The target is Cupin 2, conserved barrel domain protein.

Target sequence: MEREEFTQILAREGFKEVVTVTREPDGFLDAHTHPFEAKALILRGELQIKTGSAEQTYQAGQVFHLFADEPHSETYGPEGVAYLVGRK

Starting minibinder: QRRRRVRLSRRERRELRRLIRTLFRNNPRARRQMLRPLDRGGIFSNRDALQDYFEDILVYANLMERRGASPEFRRTAARLRRIFRRRFPGQ

A model of the two together, with the target as the first chain:
Amino acid sequence: MEREEFTQILAREGFKEVVTVTREPDGFLDAHTHPFEAKALILRGELQIKTGSAEQTYQAGQVFHLFADEPHSETYGPEGVAYLVGRK
Amino acid sequence: QRRRRVRLSRRERRELRRLIRTLFRNNPRARRQMLRPLDRGGIFSNRDALQDYFEDILVYANLMERRGASPEFRRTAARLRRIFRRRFPGQ
């Protein structure tokens, strides 16, 4: 998915807080939650997200979606990850 | 990366507690959630975890400002942003 198309999706779905996030090479976040919903487009690098028993890896051009209060953990690839995220 | 734990200073923890109490005045559940890491010593497993913690608070502050916020809230959010920029100058 292209960045411009994704930005239009964020606007249509009411994700008003939009920023770029960068994470460290080979970094990680242990299981946690956020009090907001997030939808993000991977811009470069790699992100793996584990929710419950499910696990998915995201590369540039792919989108992830996390609901508010959804438990998840994150690991980043050897080049880290950068993503454009909307939150609501 | 577990060897790269990060810690907020006592001064930073004291200031953040004060800012969080103001920003989350009307949301006691979220306030308790944001205060808990500080009450546990302000130790985060890595730099990304500390950044993520700040981002949760900043998202809340930004959303409240879009809905209309008091001058006190806006001043408090500005102080939080200064602390964040100091800790994460490339963000």
């Amino acid at each position: 998915m292209e960045r411009e198309e994704f930005t239009q999706i964020l606007a249509r779905e009411g994700f008003k807080e939009v920023v770029t996030v960068t994470r460290e090479p080979d970094g990680f976040l242990d299981a946690h939650t956020h009090p907001f919903e997030a939808k993000a487009l991977i811009l470069r690098g790699e992100l793996q997200i584990k929710t419950g028993s499910a696990e998915q890896t995201y590369q540039a051009g792919q989108v992830f979606h996390l609901f508010a209060d959804e438990p998840h953990s994150e690991t980043y690839g050897p080049e880290g990850v950068a993503y454009l995220v909307g939150r609501k | 990366q577990r060897r790269r734990r990060v810690r907020l200073s006592r001064r930073e923890r004291r200031e953040l507690r004060r800012l969080i109490r103001t920003l989350f005045r009307n949301n006691p559940r979220a306030r308790r959630q944001m205060l808990r890491p500080l009450d546990r010593g302000g130790i985060f497993s890595n730099r990304d975890a500390l950044q993520d913690y700040f981002e949760d608070i900043l998202v809340y502050a930004n959303l409240m400002e879009r809905r209309g916020a008091s001058p006190e809230f806006r001043r408090t959010a500005a102080r939080l942003r200064r602390i964040f920029r100091r800790r994460f100058p490339g963000q």

Every structure and binding outcome here is predicted by computation, not measured.

Does the binder mutation E55R increase binding, decrease it or leave it unchanged? Predicted binding decreases sharply. In the starting design, our incumbent, E55 sits on helix 3 and forms salt bridges with the target's R23 and R87. Arginine brings a positive charge to this positive patch, so repulsion probably explains why the mutant cannot be placed reliably on the target.

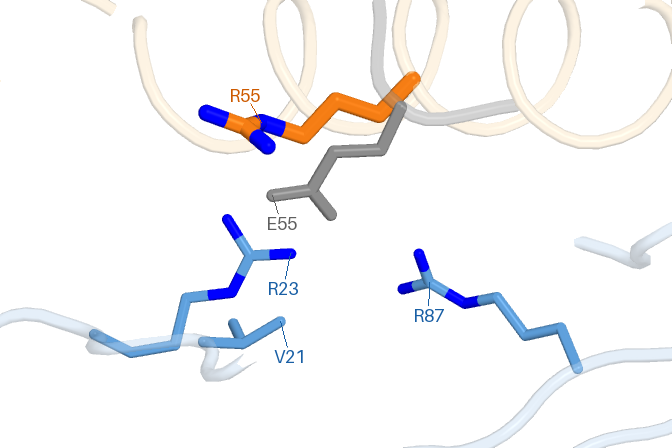
E55R beside target V21, R23 and R87, with the old side chain gray, the new one orange and target residues blue. Dashes in these pictures mark polar contacts in a single prediction; a bond that most other predictions lack is treated as absent in the text.

Imagine a binder that differs from the incumbent only by N46D/D56P/Q91R. How would its affinity compare? It is predicted to be far lower, with no clear binding mode. Originally, loop residue N46 hydrogen-bonds to the backbone of target F28, D56 on helix 3 hydrogen-bonds to target H34 and rests against H34 and F36, and terminal Q91 grazes target T20 and T22. Proline could distort the helix, but the three effects cannot be separated here.

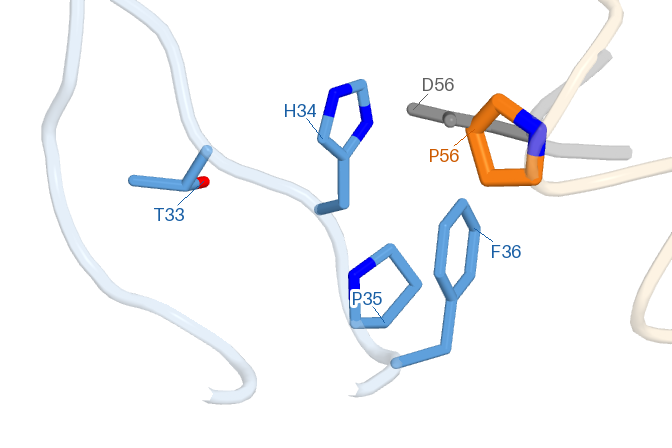
D56P laid onto the incumbent's pose, near target T33, H34, P35 and F36.

Does E55Q make this a weaker binder? Yes, weaker in the prediction. Glutamine has nearly the shape of glutamate but no charge, and the salt bridges to target R23 and R87 give way to a hydrogen bond with R23. Binder Q51 also gains a hydrogen bond to that arginine. Neutral partners apparently do not make up for the missing charge.

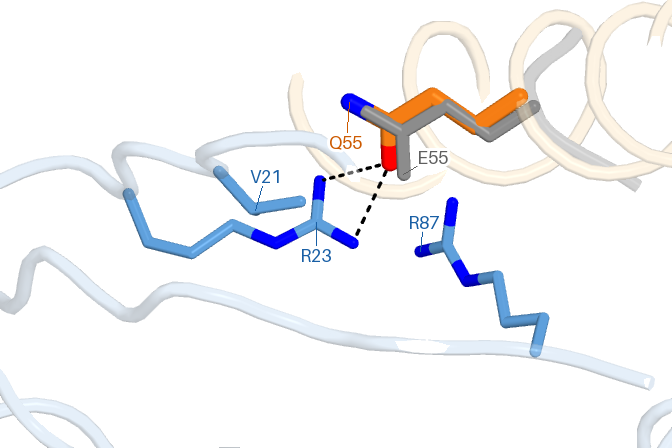
E55Q with target V21, R23 and R87.

Is binding increased, decreased or unchanged by Q1E/N62E/R66Y? It is predicted to decrease greatly. On helix 3, N62 hydrogen-bonds to target E17, whereas E62 presses one negative charge against another. Y66 gains a hydrogen bond and packing with target K16, which R66 only brushes. Position 1 loses its faint contact with target F28, and binder R47 loses its salt bridge to target E24. Repulsion at position 62 is a plausible cause, though it is not tested alone.

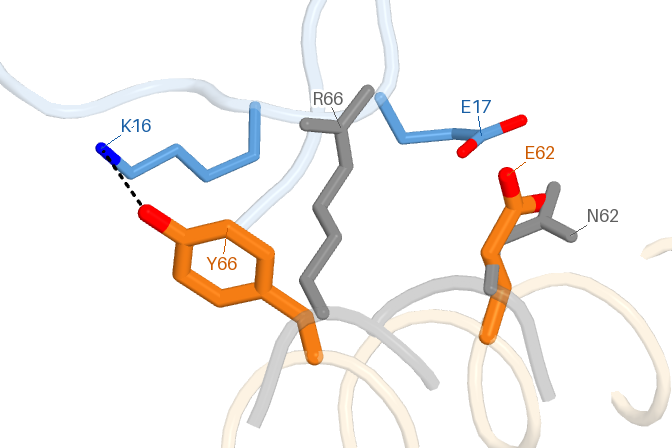
N62E and R66Y beside target K16 and E17.

Suppose the only change is Q51E. How does affinity compare with the incumbent's? The modelled affinity is lower. Q51, on helix 3, lightly touches target V21, T22 and R23. Glutamate might seem a natural partner for that arginine, but here it merely grazes it. Binder R3 and Q33 gain hydrogen bonds to the target backbone at D26 and T33, respectively, so the contacts do not readily explain the decline.

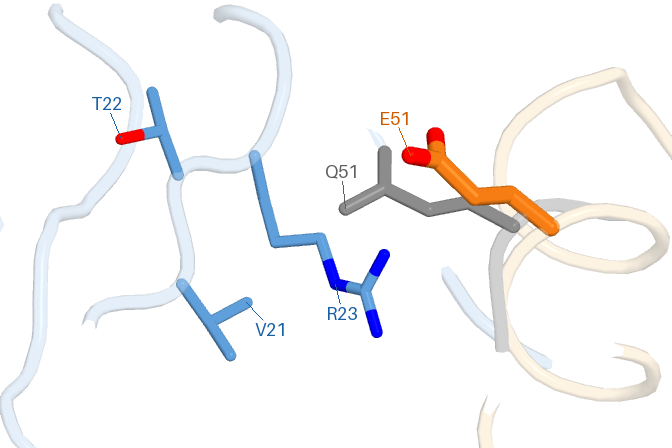
Q51E near target V21, T22 and R23.

Does N46Q/V59M/Q91S weaken binding? Yes, predicted binding is much weaker, and no dependable complex emerges. Glutamine lengthens the side chain that reaches the backbone of target F28. Methionine replaces a compact helix 3 valine lying against target F36 and R87, while serine alters a terminus that is hardly in contact. Either longer side chain might fit poorly, but neither can be singled out.

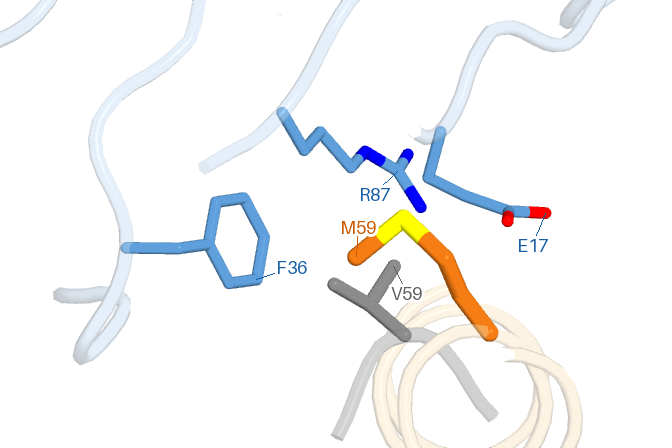
V59M among target E17, F36 and R87.

Would you class binding after E55Y as increased, decreased or unchanged? Decreased, by a large computed margin, and the mutant's position on the target is uncertain. Tyrosine can lie against arginine, but it cannot reproduce the salt bridges of E55 with target R23 and R87. It fares worse than glutamine, suggesting that bulk adds to the cost of losing the charge.

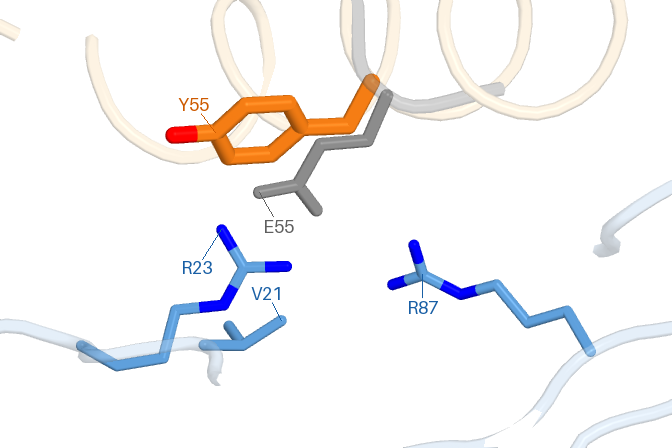
E55Y with target V21, R23 and R87.

Picture the incumbent carrying D48H/E55Q/V59E. Where would its affinity stand? Far lower, the prediction says, with no settled placement. D48, on helix 3, nestles against target R23, E24 and Y76 and hydrogen-bonds to the E24 backbone. Histidine puts a ring there, while V59E puts a charge where valine meets target F36. E55Q is already unfavorable alone, and how the other two share the further loss is unknown.

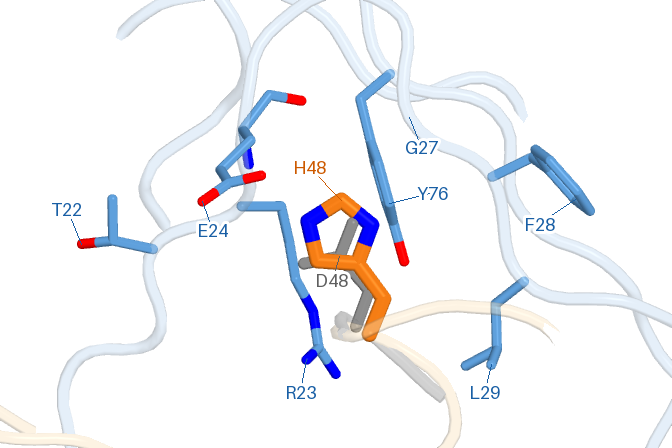
D48H in a site that includes target R23, E24, L29 and Y76.

Is the Q1E/E55Q/V59N mutant a weaker binder? Yes, it is expected to be far weaker, and it finds no convincing position. Q1 only skims target F28, but E55Q again removes the charge facing target R23 and R87, and V59N makes the contact with target F36 polar. The drop exceeds that of E55Q alone, which fits a need for nonpolar packing at 59 without proving it.

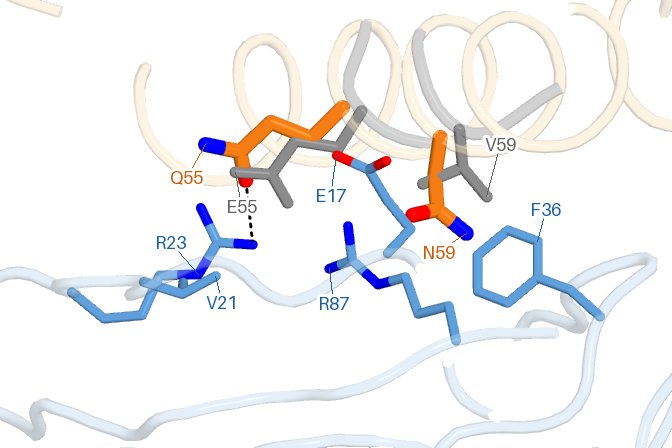
V59N and E55Q near target E17, V21, R23, F36 and R87.

Does binding rise, fall or hold with E55M/V59E/N62F? It falls steeply in the prediction, leaving no trustworthy complex to inspect. Methionine cannot form salt bridges with target R23 and R87, glutamate is a poor match for the ring of target F36, and phenylalanine cannot keep the hydrogen bond to target E17. Any of these helix 3 changes could contribute.

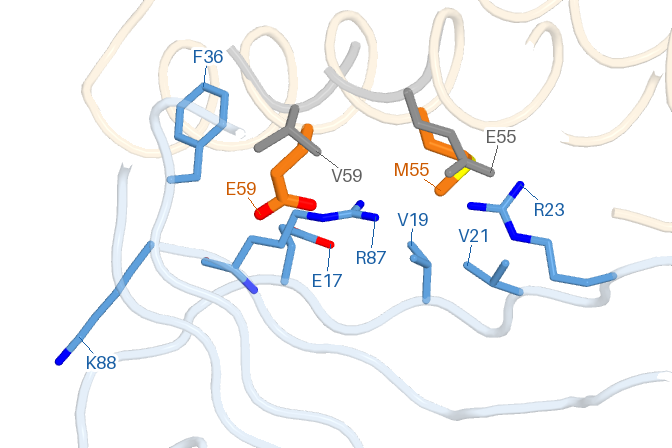
V59E and E55M with surrounding target residues, including R23, F36 and R87.

If Q51V is the sole difference from the incumbent, how does affinity compare? Predicted affinity is roughly unchanged, and the mutation is not kept. Valine gives up the light contacts with target V21, T22 and R23. Elsewhere, binder F24 and D56 settle against target P35, and binder S45 hydrogen-bonds to target D30. These gains may offset the lost links from binder R47, E55 and N62 to target E24, R23 and E17, respectively.

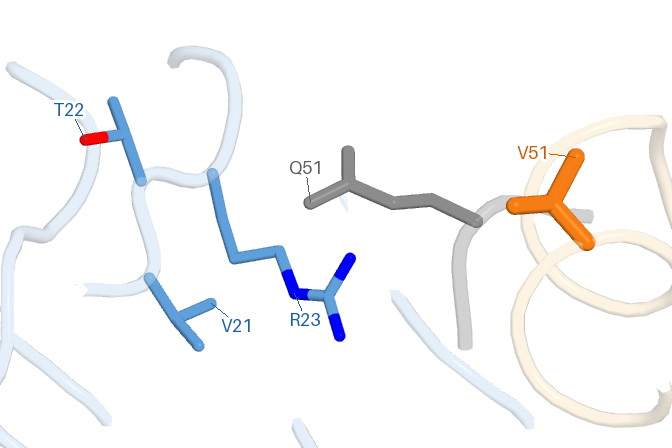
Q51V beside target V21, T22 and R23.

Does Q51N/E55Y/L63F loosen the binder's hold? Yes, modelled binding is far weaker, with no reliable arrangement of the two chains. Asparagine shortens a marginal side chain, and phenylalanine enlarges the helix 3 residue touching target E17 and K88. E55Y, which removes the acid facing the target's arginines, causes a large loss alone and could suffice to explain this one.

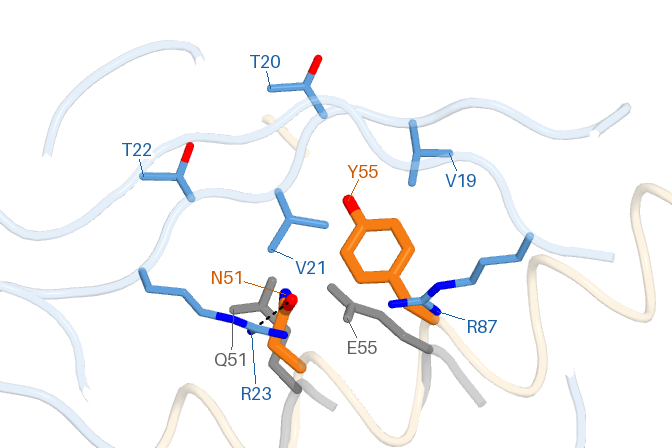
E55Y and Q51N near target V19 through R23 and R87.

How would you classify binding with N46V: increased, decreased or unchanged? It is computed to decrease heavily, and the binding mode becomes unclear. Valine's side chain cannot hydrogen-bond to the backbone of target F28 as asparagine's can. Its branching may also disfavor the shape of the binder loop leading into helix 3.

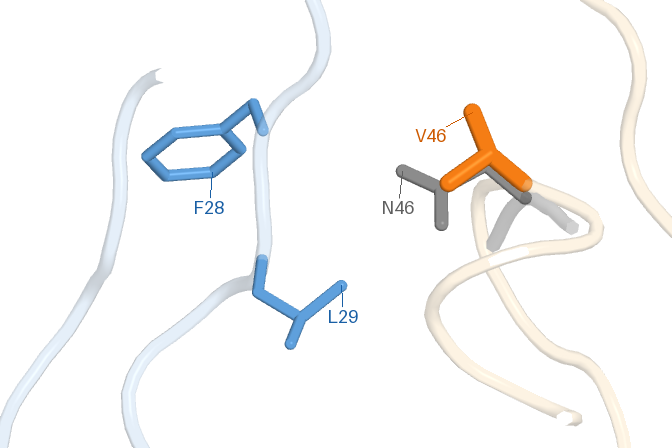
N46V next to target F28 and L29.

Consider a version with Q51E/L63F/Q91L. How would its affinity compare? It is predicted to be comparable, so the incumbent stays. This time E51 forms a salt bridge with target R23. F63 keeps leucine's contacts with target E17 and K88 and also reaches F36 and R87, while L91 makes no lasting contact. Since Q51E alone is unfavorable, its companions appear to compensate, perhaps through the ring's broader packing.

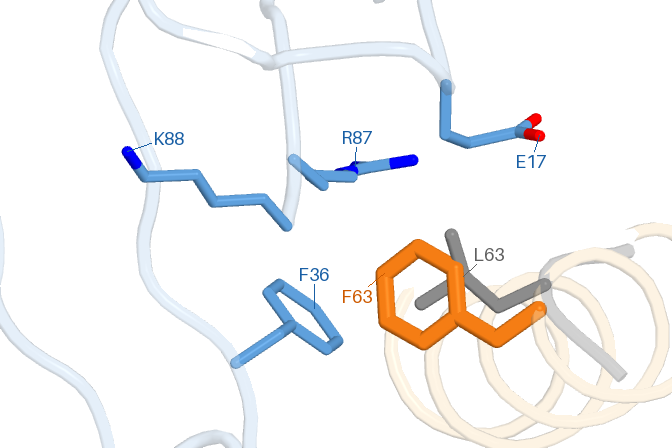
L63F among target E17, F36, R87 and K88.

Does D48L make this a weaker binder? No, a much stronger one by prediction, and the mutant becomes the incumbent. Aspartate hydrogen-bonds to the backbone of target E24 but also sits near that residue's negative charge. Leucine leaves E24, stays against target R23 and Y76, and adds L29. Relief of repulsion and better hydrophobic packing probably both help.

The wider interface shifts too. Binder F24 and Y60 now meet target P35, and binder S45 hydrogen-bonds to target D30. Meanwhile, binder R47 loses its salt bridge to target E24, D56 its hydrogen bond to target H34, and N62 its packing against target E17, so those interactions seem dispensable.

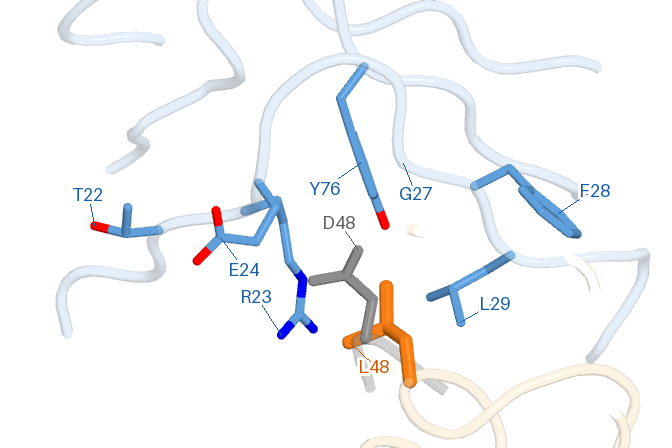
D48L with nearby target residues, including R23, E24, L29 and Y76.

With L48 in place, does D52Y increase binding, decrease it or leave it unchanged? Expected binding is about the same, and D52 is retained. On helix 3, tyrosine trades the salt bridge with target R23 for a hydrogen bond and packing, and still touches target L29. However, binder L48 loses contact with both residues, and binder N46 loses its hydrogen bond to target F28. The ring may simply replace what it displaces.

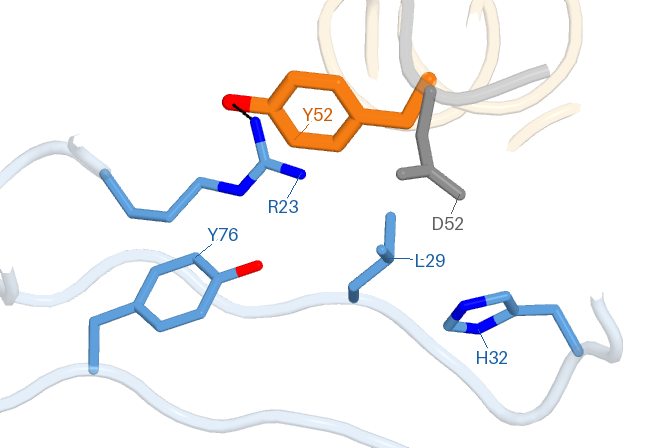
D52Y beside target R23, L29, H32 and Y76.

Imagine adding R25P/Q33N/F73V to the incumbent. How would affinity compare? Predicted affinity is higher, and all three mutations are carried forward. On helix 2, Q33 only brushes target T33 and D69, whereas the shorter N33 sits against T33. Binder D52 also gains a hydrogen bond to target H32. Binder positions 25, in a loop, and 73, on helix 4, make no stable target contact before or after, though they could influence the fold. No single mutation can be credited.

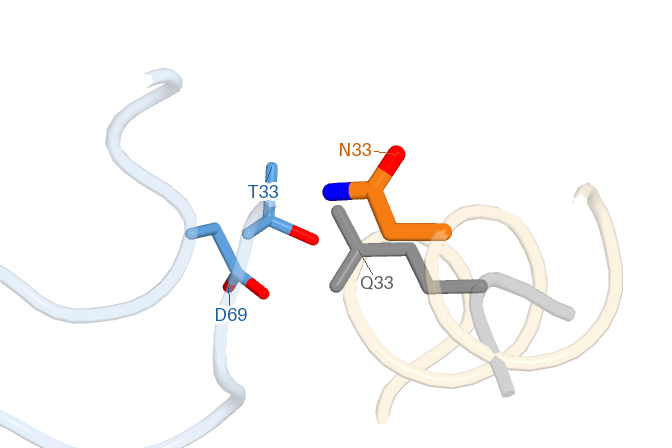
Q33N near target T33 and D69.

The best design overall carries R25P/Q33N/D48L/F73V. It is predicted to bind far better than the starting design, and its interface is modelled with confidence.

Final sequence: QRRRRVRLSRRERRELRRLIRTLFPNNPRARRNMLRPLDRGGIFSNRLALQDYFEDILVYANLMERRGASPEVRRTAARLRRIFRRRFPGQ

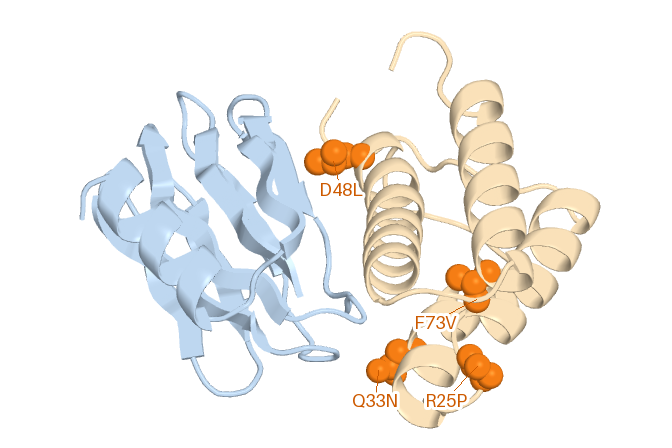
The final complex, with the target pale blue, the binder pale orange and side chains that differ from the start as orange spheres.

Against this target, the predictions favor an interface built around binder helix 3. The clearest preference is for hydrophobic leucine over aspartate at 48, against target R23, L29 and Y76. Nearby, binder D52 pairs with target R23 and H32, although tyrosine is tolerated there. Farther along, binder D56 lies against target H34 and F36, V59 against target F36 and R87, and L63 against target R87 and K88. Binder F24, M34 and Y60 supply nonpolar surface around target P35, while the small polar S45 and N33 meet target D30 and T33, respectively.

The predictions also favor keeping asparagine at binder position 46 and glutamate at 55. N46 may matter for loop shape as well as for its hydrogen bond to target F28, since the D52Y mutant loses that bond at little net cost. Every replacement tried for E55 in the starting design lowers predicted binding, although its salt bridges are not among the final model's steady contacts. Positive or neutral side chains at 55 and valine at 46 are therefore best avoided. Proline at 56, polar residues at 59 and an acid at 62 facing target E17 also look unfavorable, though that evidence comes only from combined mutations.